The starting design is a three-helix minibinder directed at a GntR family transcriptional regulator from Nocardia.

Target sequence: MPEIDEVLPKYLRISEYLRDRIERGELAPGAEVPSERELAAQWQVARPTAAKALNTLRQQGIVESRRGSGTYVADRPGAPVLREQVPRYGSAYAEDESVTVLAAALVTAPAPVAEALTLPSGSAVIMRKRLTDNGSGGAELATSWFDGALAAAAPLLLRTERLPGGTLRYLESVTGLRVAYLRDRVGARLATADERRGLGLARPAAVLVCQLTLHAADDAVLQLDEIVHPPARWLFQQEWWS

Starting binder: VTMKEVERLAREVKKKGLELLNRPGRTEKDERLALDSIRAAAITVYLVAMANTQEAREQGKEILEELIEELS

In silico complex, binder last:
Amino acid sequence: MPEIDEVLPKYLRISEYLRDRIERGELAPGAEVPSERELAAQWQVARPTAAKALNTLRQQGIVESRRGSGTYVADRPGAPVLREQVPRYGSAYAEDESVTVLAAALVTAPAPVAEALTLPSGSAVIMRKRLTDNGSGGAELATSWFDGALAAAAPLLLRTERLPGGTLRYLESVTGLRVAYLRDRVGARLATADERRGLGLARPAAVLVCQLTLHAADDAVLQLDEIVHPPARWLFQQEWWS
Amino acid sequence: VTMKEVERLAREVKKKGLELLNRPGRTEKDERLALDSIRAAAITVYLVAMANTQEAREQGKEILEELIEELS
Repeated sequence: MPEIDEVLPKYLRISEYLRDRIERGELAPGAEVPSERELAAQWQVARPTAAKALNTLRQQGIVESRRGSGTYVADRPGAPVLREQVPRYGSAYAEDESVTVLAAALVTAPAPVAEALTLPSGSAVIMRKRLTDNGSGGAELATSWFDGALAAAAPLLLRTERLPGGTLRYLESVTGLRVAYLRDRVGARLATADERRGLGLARPAAVLVCQLTLHAADDAVLQLDEIVHPPARWLFQQEWWS
Repeated sequence: VTMKEVERLAREVKKKGLELLNRPGRTEKDERLALDSIRAAAITVYLVAMANTQEAREQGKEILEELIEELS
């Protein structure tokens, strides 16, 4: 199998080597695996390459990091790790986070969007599509939808420039309405072609989708957000039952 | 840990997120934290329900408690 080894990226060869040792029991659950520095030296690769190999195993649930202590074999290697599948959260990412508005346009509402916004079929809606990069974390693709009637009063929603202070602050400044409650829905589906392109996903790809409908106190729907997340463990064959 | 407890914690995240969205003087970072936390809670409930194991419910509880703390 030397031809396969020569084609594979070095970080994958490192991760496969460690996985095989763990699967054979040479590294028991709870055992410390070699550090980034040790792997870089052992394999004669740059530290980022060794880090990527360990991160691959971590995303697969085979190892886990302990803050300030290194990386260890998971108690049940390969078991799902929910924390790695939940989008990043917390304030630590705010300074390095970037948001790119990929599109902003007035369009005919897709039927599910019109329904969610409580608008007649065929209504005009404002669509804002964004790519968010969470600094040291993953990316997500978000689409925000607004009643098209807001186009005149809130013209910045139709520009691709980022809205300083955030979209909800701008919307409040225009409408005088604050979010009083929200509804959410979560599901999984295959990524669309546009989503694969925007998230850099190879075909086929599954995504987690979160839909938020943000409501004012009088029940008016202020916006619908659809956020698309690539799953952290999409390299493994997994089954999901509903 | 029960699924009802996981759902209760997720509702608490939503409540605290909404409080943050309505806090006087909130920043863009606060808005992102609130919405990101609400989304993370929703996805956590989904994943816990799909896995349907005691370990998943325990992991979900820990995640939701961290979100509550971050929003406090």

The binder's second helix lies across the target's strands, with Ile38, Ile43 and Tyr46 against a hydrophobic surface that includes target Leu182, Val186 and Leu208. The first helix pairs Lys14 with target Asp184, while the third covers the target loop from Leu82 to Tyr89. Binder numbering ends at 72, and every target residue mentioned is numbered higher. All structures and binding effects here come from computational prediction, not measurement.

The first round puts histidine in place of Arg26, leucine in place of Glu31 and phenylalanine in place of Gln59. Predicted affinity stands far below that of the parent, meaning the best design so far. No reliable complex emerges, but the mutations remove side chains that bond to target Glu172 and the backbones of Leu168 and Leu82.

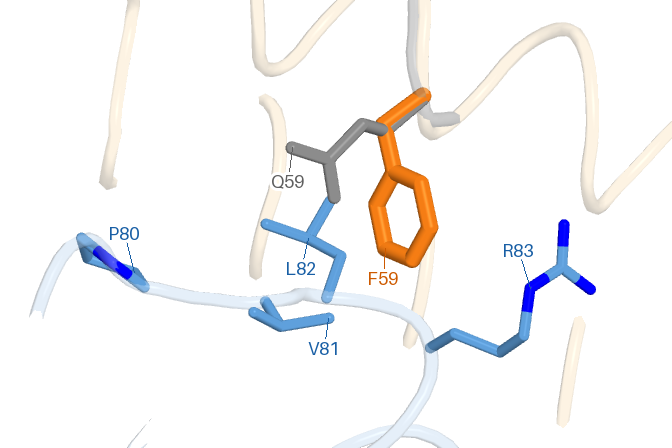
Phenylalanine (orange) in place of Gln59 (gray), overlaid on the parent's pose, with target Pro80 to Arg83 (blue). The close-ups each come from a single predicted structure, whose polar contacts are dashed; the text goes by what most predictions agree on, which may be fewer bonds.

Modeled next are serine in place of Ala40, tyrosine in place of Ala51 and methionine in place of Ile63, which appear to enhance binding. Ser40 hydrogen-bonds to the backbone of target Pro87, and Met63 adds contact with Val86. Where alanine had no lasting partner, Tyr51 rests against Pro80 and Leu82 and hydrogen-bonds to Gln85. A fuller grip on this target loop probably explains the gain, and all three carry forward.

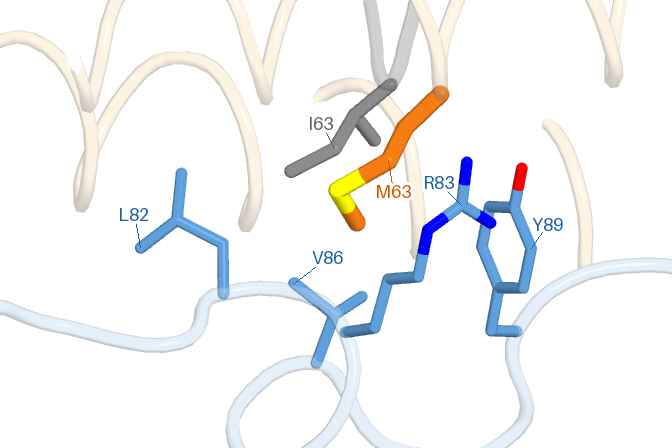
Methionine in place of Ile63, with target Leu82, Arg83, Val86 and Tyr89.

For predicted binding, tyrosine in place of Leu33 with glycine in place of both Ile43 and Leu67 is detrimental. Tyr33 reaches target Gly90, but the glycines give up most of the packing around Val186, Cys210 and Tyr89. Glycine also tends to destabilize helices.

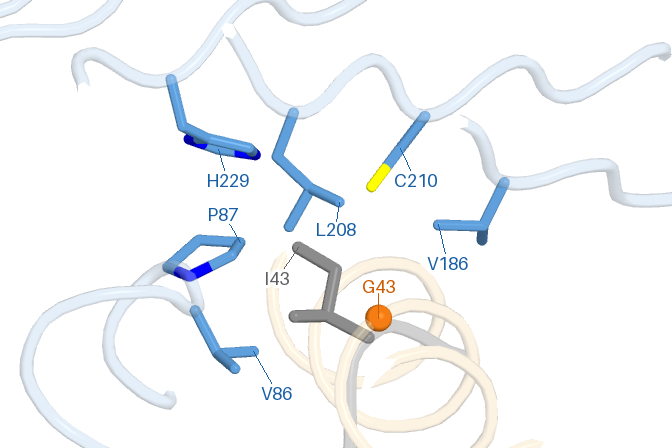
Glycine in place of Ile43, with target Val86, Pro87, Val186 and Cys210.

The variant with proline in place of Glu28, arginine in place of Ala42 and glutamine in place of Glu66 is expected to bind far less strongly. Its placement is uncertain. Possible causes are lost salt bridges to target Arg162 and Arg83, and crowding where alanine fitted against Asp184.

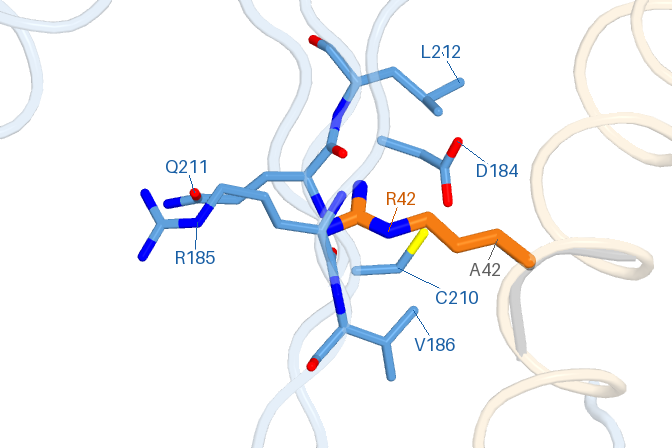
Arginine in place of Ala42, overlaid on the parent's pose near target Asp184.

With methionine in place of Arg32 and phenylalanine in place of Gln59, the binder is predicted to bind more weakly. No dependable pose shows why, though methionine cannot keep the salt bridge to target Glu97, nor phenylalanine the hydrogen bonds to the Pro80 and Leu82 backbones.

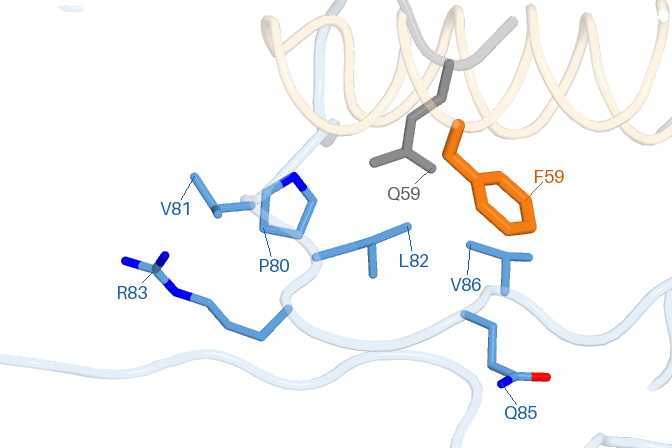
Phenylalanine in place of Gln59, with target Pro80, Leu82 and Gln85.

Bearing lysine in place of Arg39 and alanine in place of Tyr51, the modeled binder binds less strongly. Lys39 keeps arginine's packing partners and adds a salt bridge to target Asp225, whereas Ala51 only grazes the target. Losing tyrosine's loop contacts seems the likelier cause, although the round does not separate the two.

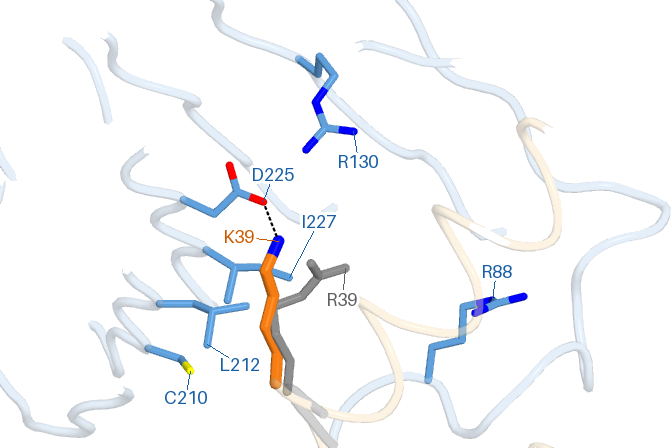
Lysine in place of Arg39, with target Cys210, Leu212, Asp225 and Ile227.

With glutamine in place of Asn22 and arginine in place of Glu31, computed affinity falls far below the parent's. The variant has no trustworthy pose. Both original residues hydrogen-bond to target backbone, Asn22 at Val179 and Glu31 at Leu168 and Arg169, and added length or reversed charge could spoil such bonds.

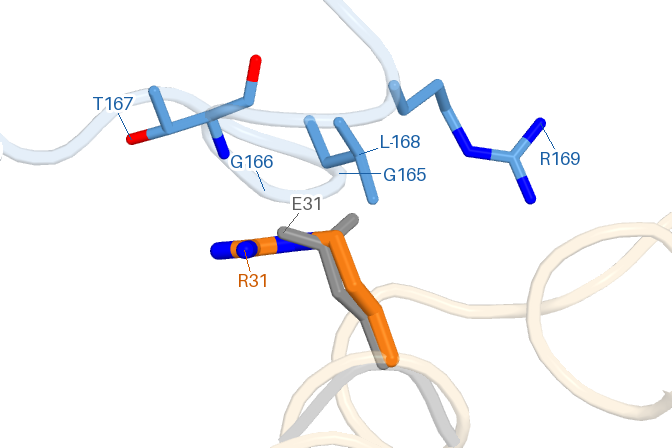
Arginine in place of Glu31, overlaid on the parent's pose near target Gly165 to Arg169.

The next round models phenylalanine in place of Arg26 and asparagine in place of Asp36, and they appear to strengthen binding. Arg26 paired with target Glu172 but lay near the positive Arg169 and Arg178. Phe26 keeps the backbone hydrogen bond to Arg169 and lies against it and Leu168, plausibly exchanging repulsion for packing. Asn36 trades a salt bridge with target Arg88 for a hydrogen bond to Glu97. Both mutations stay.

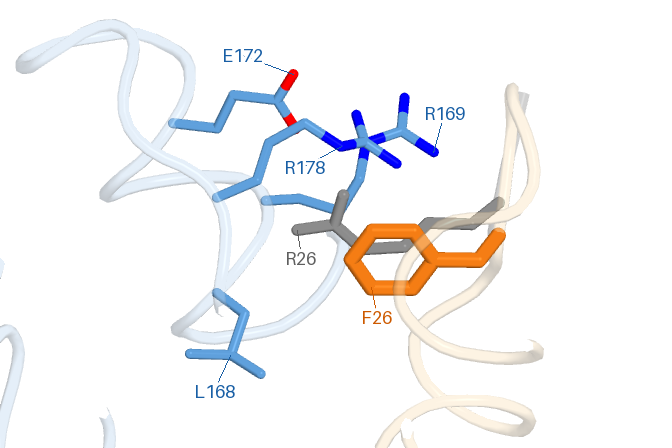
Phenylalanine in place of Arg26, with target Leu168, Arg169, Glu172 and Arg178.

As far as predicted binding goes, aspartate in place of Gly25, lysine in place of Ala49 and glutamate in place of Gln54 are together beneficial. Asp25, like glycine, merely brushes target Arg169, and the other two positions have no lasting target partner. Neighboring Pro24 gains a backbone hydrogen bond to Arg169, but the mutations' own contacts do not explain the result. This variant becomes the parent.

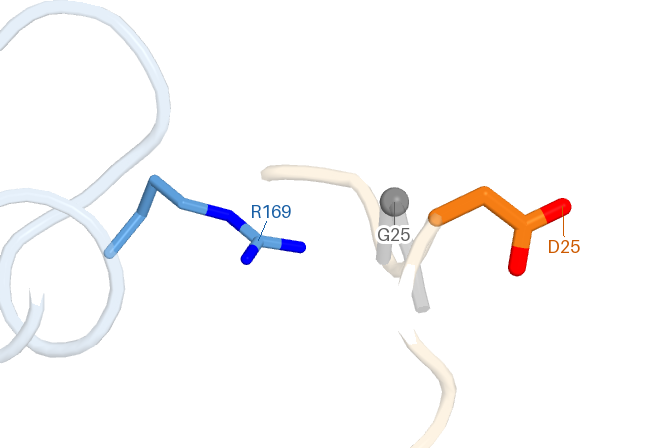
Aspartate in place of Gly25, with target Arg169.

A variant with glutamine in place of Arg32 and tyrosine in place of Met63 is expected to bind less strongly. Gln32 removes a positive charge near target Arg162. Tyr63 finds Arg88 and the Pro87 backbone but abandons methionine's contacts with Leu82, Arg83 and Tyr89, suggesting that a rigid ring fits this target loop less well.

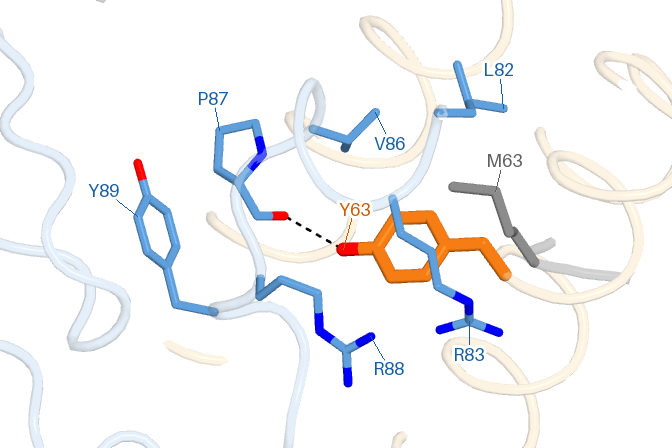
Tyrosine in place of Met63, with target Leu82, Arg83 and Val86 to Tyr89.

With tyrosine in place of Glu31 and glutamine in place of Glu55, the binder binds far more weakly in the prediction, and its position is unresolved. In the parent, Glu55 touches target Ala79, while Glu31 bonds to the Thr167 and Leu168 backbones, an arrangement that a bulky ring probably cannot copy.

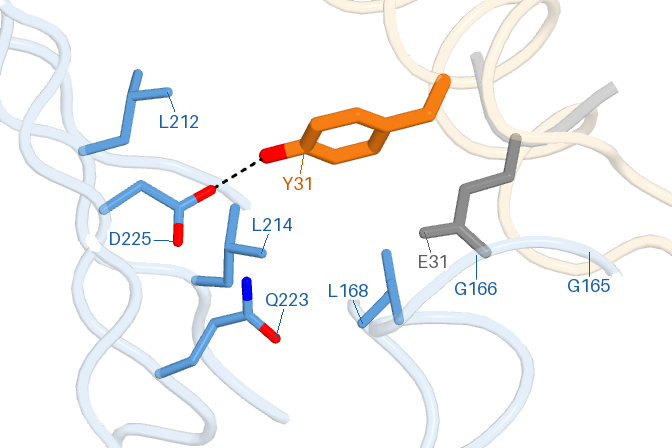
Tyrosine in place of Glu31, with target Gly166, Leu168 and Leu212.

Bearing isoleucine in place of Arg39, aspartate in place of Glu55 and leucine in place of Gln59, the binder is expected to bind much less strongly. The complex is too uncertain to interpret. Still, nonpolar side chains can supply neither the parent's salt bridge from Arg39 to target Asp225 nor its hydrogen bonds from Gln59 to the target loop.

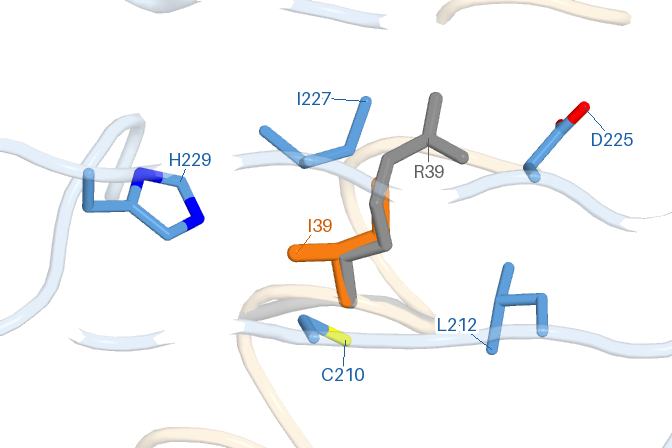
Isoleucine in place of Arg39, overlaid on the parent's pose near target Cys210, Leu212, Asp225 and Ile227.

With alanine in place of both Ser40 and Tyr51, and isoleucine in place of Met63, predicted affinity stands far below the parent's. This return to the starting residues removes hydrogen bonds to target Gln85, Pro87 and Arg88, along with some packing against that loop. It supports the trio's value without ranking its members.

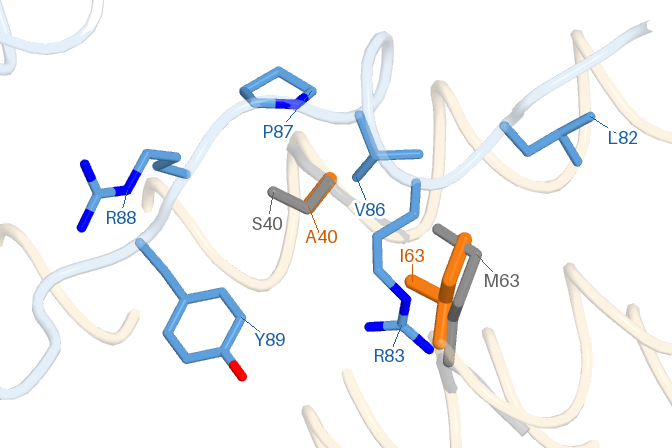
Isoleucine in place of Met63 and alanine in place of Ser40, with target Leu82, Arg83 and Val86 to Tyr89.

Modeled here are aspartate in place of Arg23, leucine in place of Ser40 and valine in place of Gln59, which appear to impair binding severely. Asp23 gains a backbone hydrogen bond to target Arg178, but Val59 loses hold of the target. Leu40 exchanges serine's hydrogen bonds for contact with Tyr89 and Ala92. Binder Ile43 also parts from target Val86 and Pro87, suggesting that leucine's bulk displaces the loop.

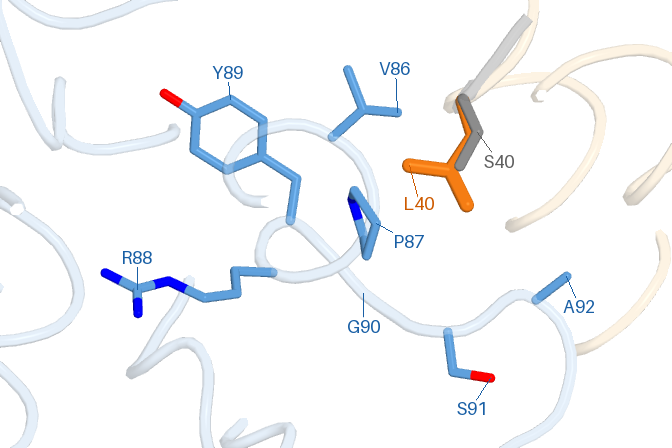
Leucine in place of Ser40, with target Val86 to Ala92.

For computed binding, the combination of tyrosine in place of Asp25, methionine in place of Glu31 and phenylalanine in place of Tyr51 is strongly detrimental. The binder cannot be placed reliably. Asp25 had little contact to lose, so likelier causes are the removal of Glu31's bonds to target backbone and of Tyr51's bond to target Gln85.

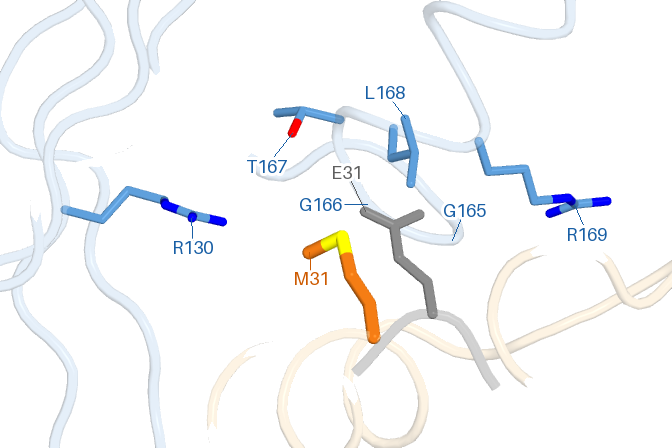
Methionine in place of Glu31, with target Arg130 and Gly165 to Arg169.

The variant with lysine in place of Leu18, alanine in place of Leu35 and leucine in place of Asn36 is predicted to bind far less strongly, with no settled pose. Lys18 puts a charge where leucine lay against target Val179 and Tyr181. Leu35 and Asn36 only skim the target, so any effect there may act through the binder's own fold.

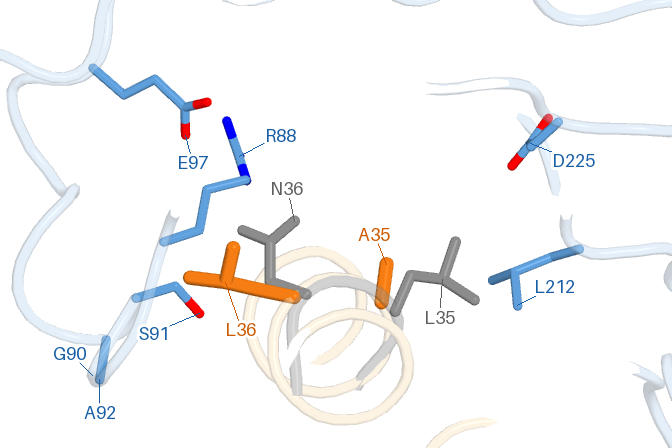
Leucine in place of Asn36 and alanine in place of Leu35, overlaid on the parent's pose near target Arg88, Glu97 and Leu212.

With aspartate in place of Glu31, leucine in place of Ser40 and phenylalanine in place of Tyr46, the modeled binder binds far more weakly. The shorter Asp31 keeps its bond to target Leu168 but loses Gly166 and Thr167. Leu40 again forfeits serine's hydrogen bonds, and Phe46 loses contact with Gly187. Any of these losses could contribute.

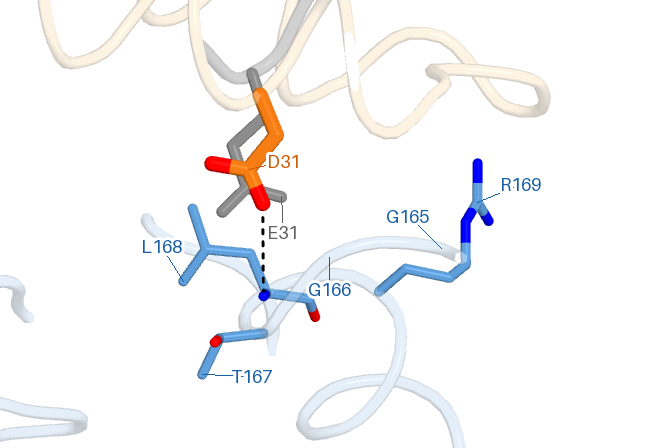
Aspartate in place of Glu31, with target Gly165 to Arg169.

The best design overall comes from the ninth round and is predicted to bind far better than the start, with a confidently modeled interface. It carries Asp25, Phe26, Asn36, Ser40, Lys49, Tyr51, Glu54 and Met63.

Final binder: VTMKEVERLAREVKKKGLELLNRPDFTEKDERLALNSIRSAAITVYLVKMYNTEEAREQGKEMLEELIEELS

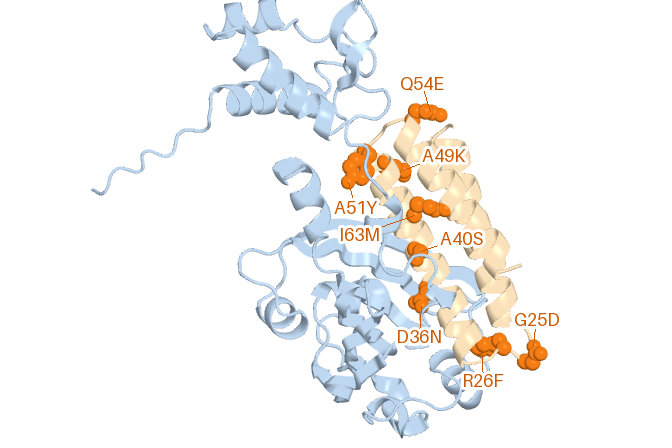
The final complex, with the target pale blue, the binder pale orange and the mutated side chains as orange spheres.

The predictions favor a binder that covers the target's strands and holds the loops on either side. On the strands, that means hydrophobic bulk at Ile38, Ile43 and Tyr46, a small residue at 42, and positive side chains at 14 and 39 facing target Asp184 and Asp225. Along the target loop from Pro80 to Tyr89, they favor a small hydrogen-bond donor at 40, tyrosine at 51, glutamine at 59 and flexible methionine at 63, with glutamates facing Arg83. Around target Leu168, they favor phenylalanine at 26, tested together with Asn36, and glutamate at 31, whose every replacement accompanies a large predicted loss.

The predictions disfavor glycine at helical packing positions, bulk at 40, and nonpolar side chains at 31 or 59, where hydrogen bonds reach target backbone. Because every round combines mutations, each of these single-position preferences remains an inference.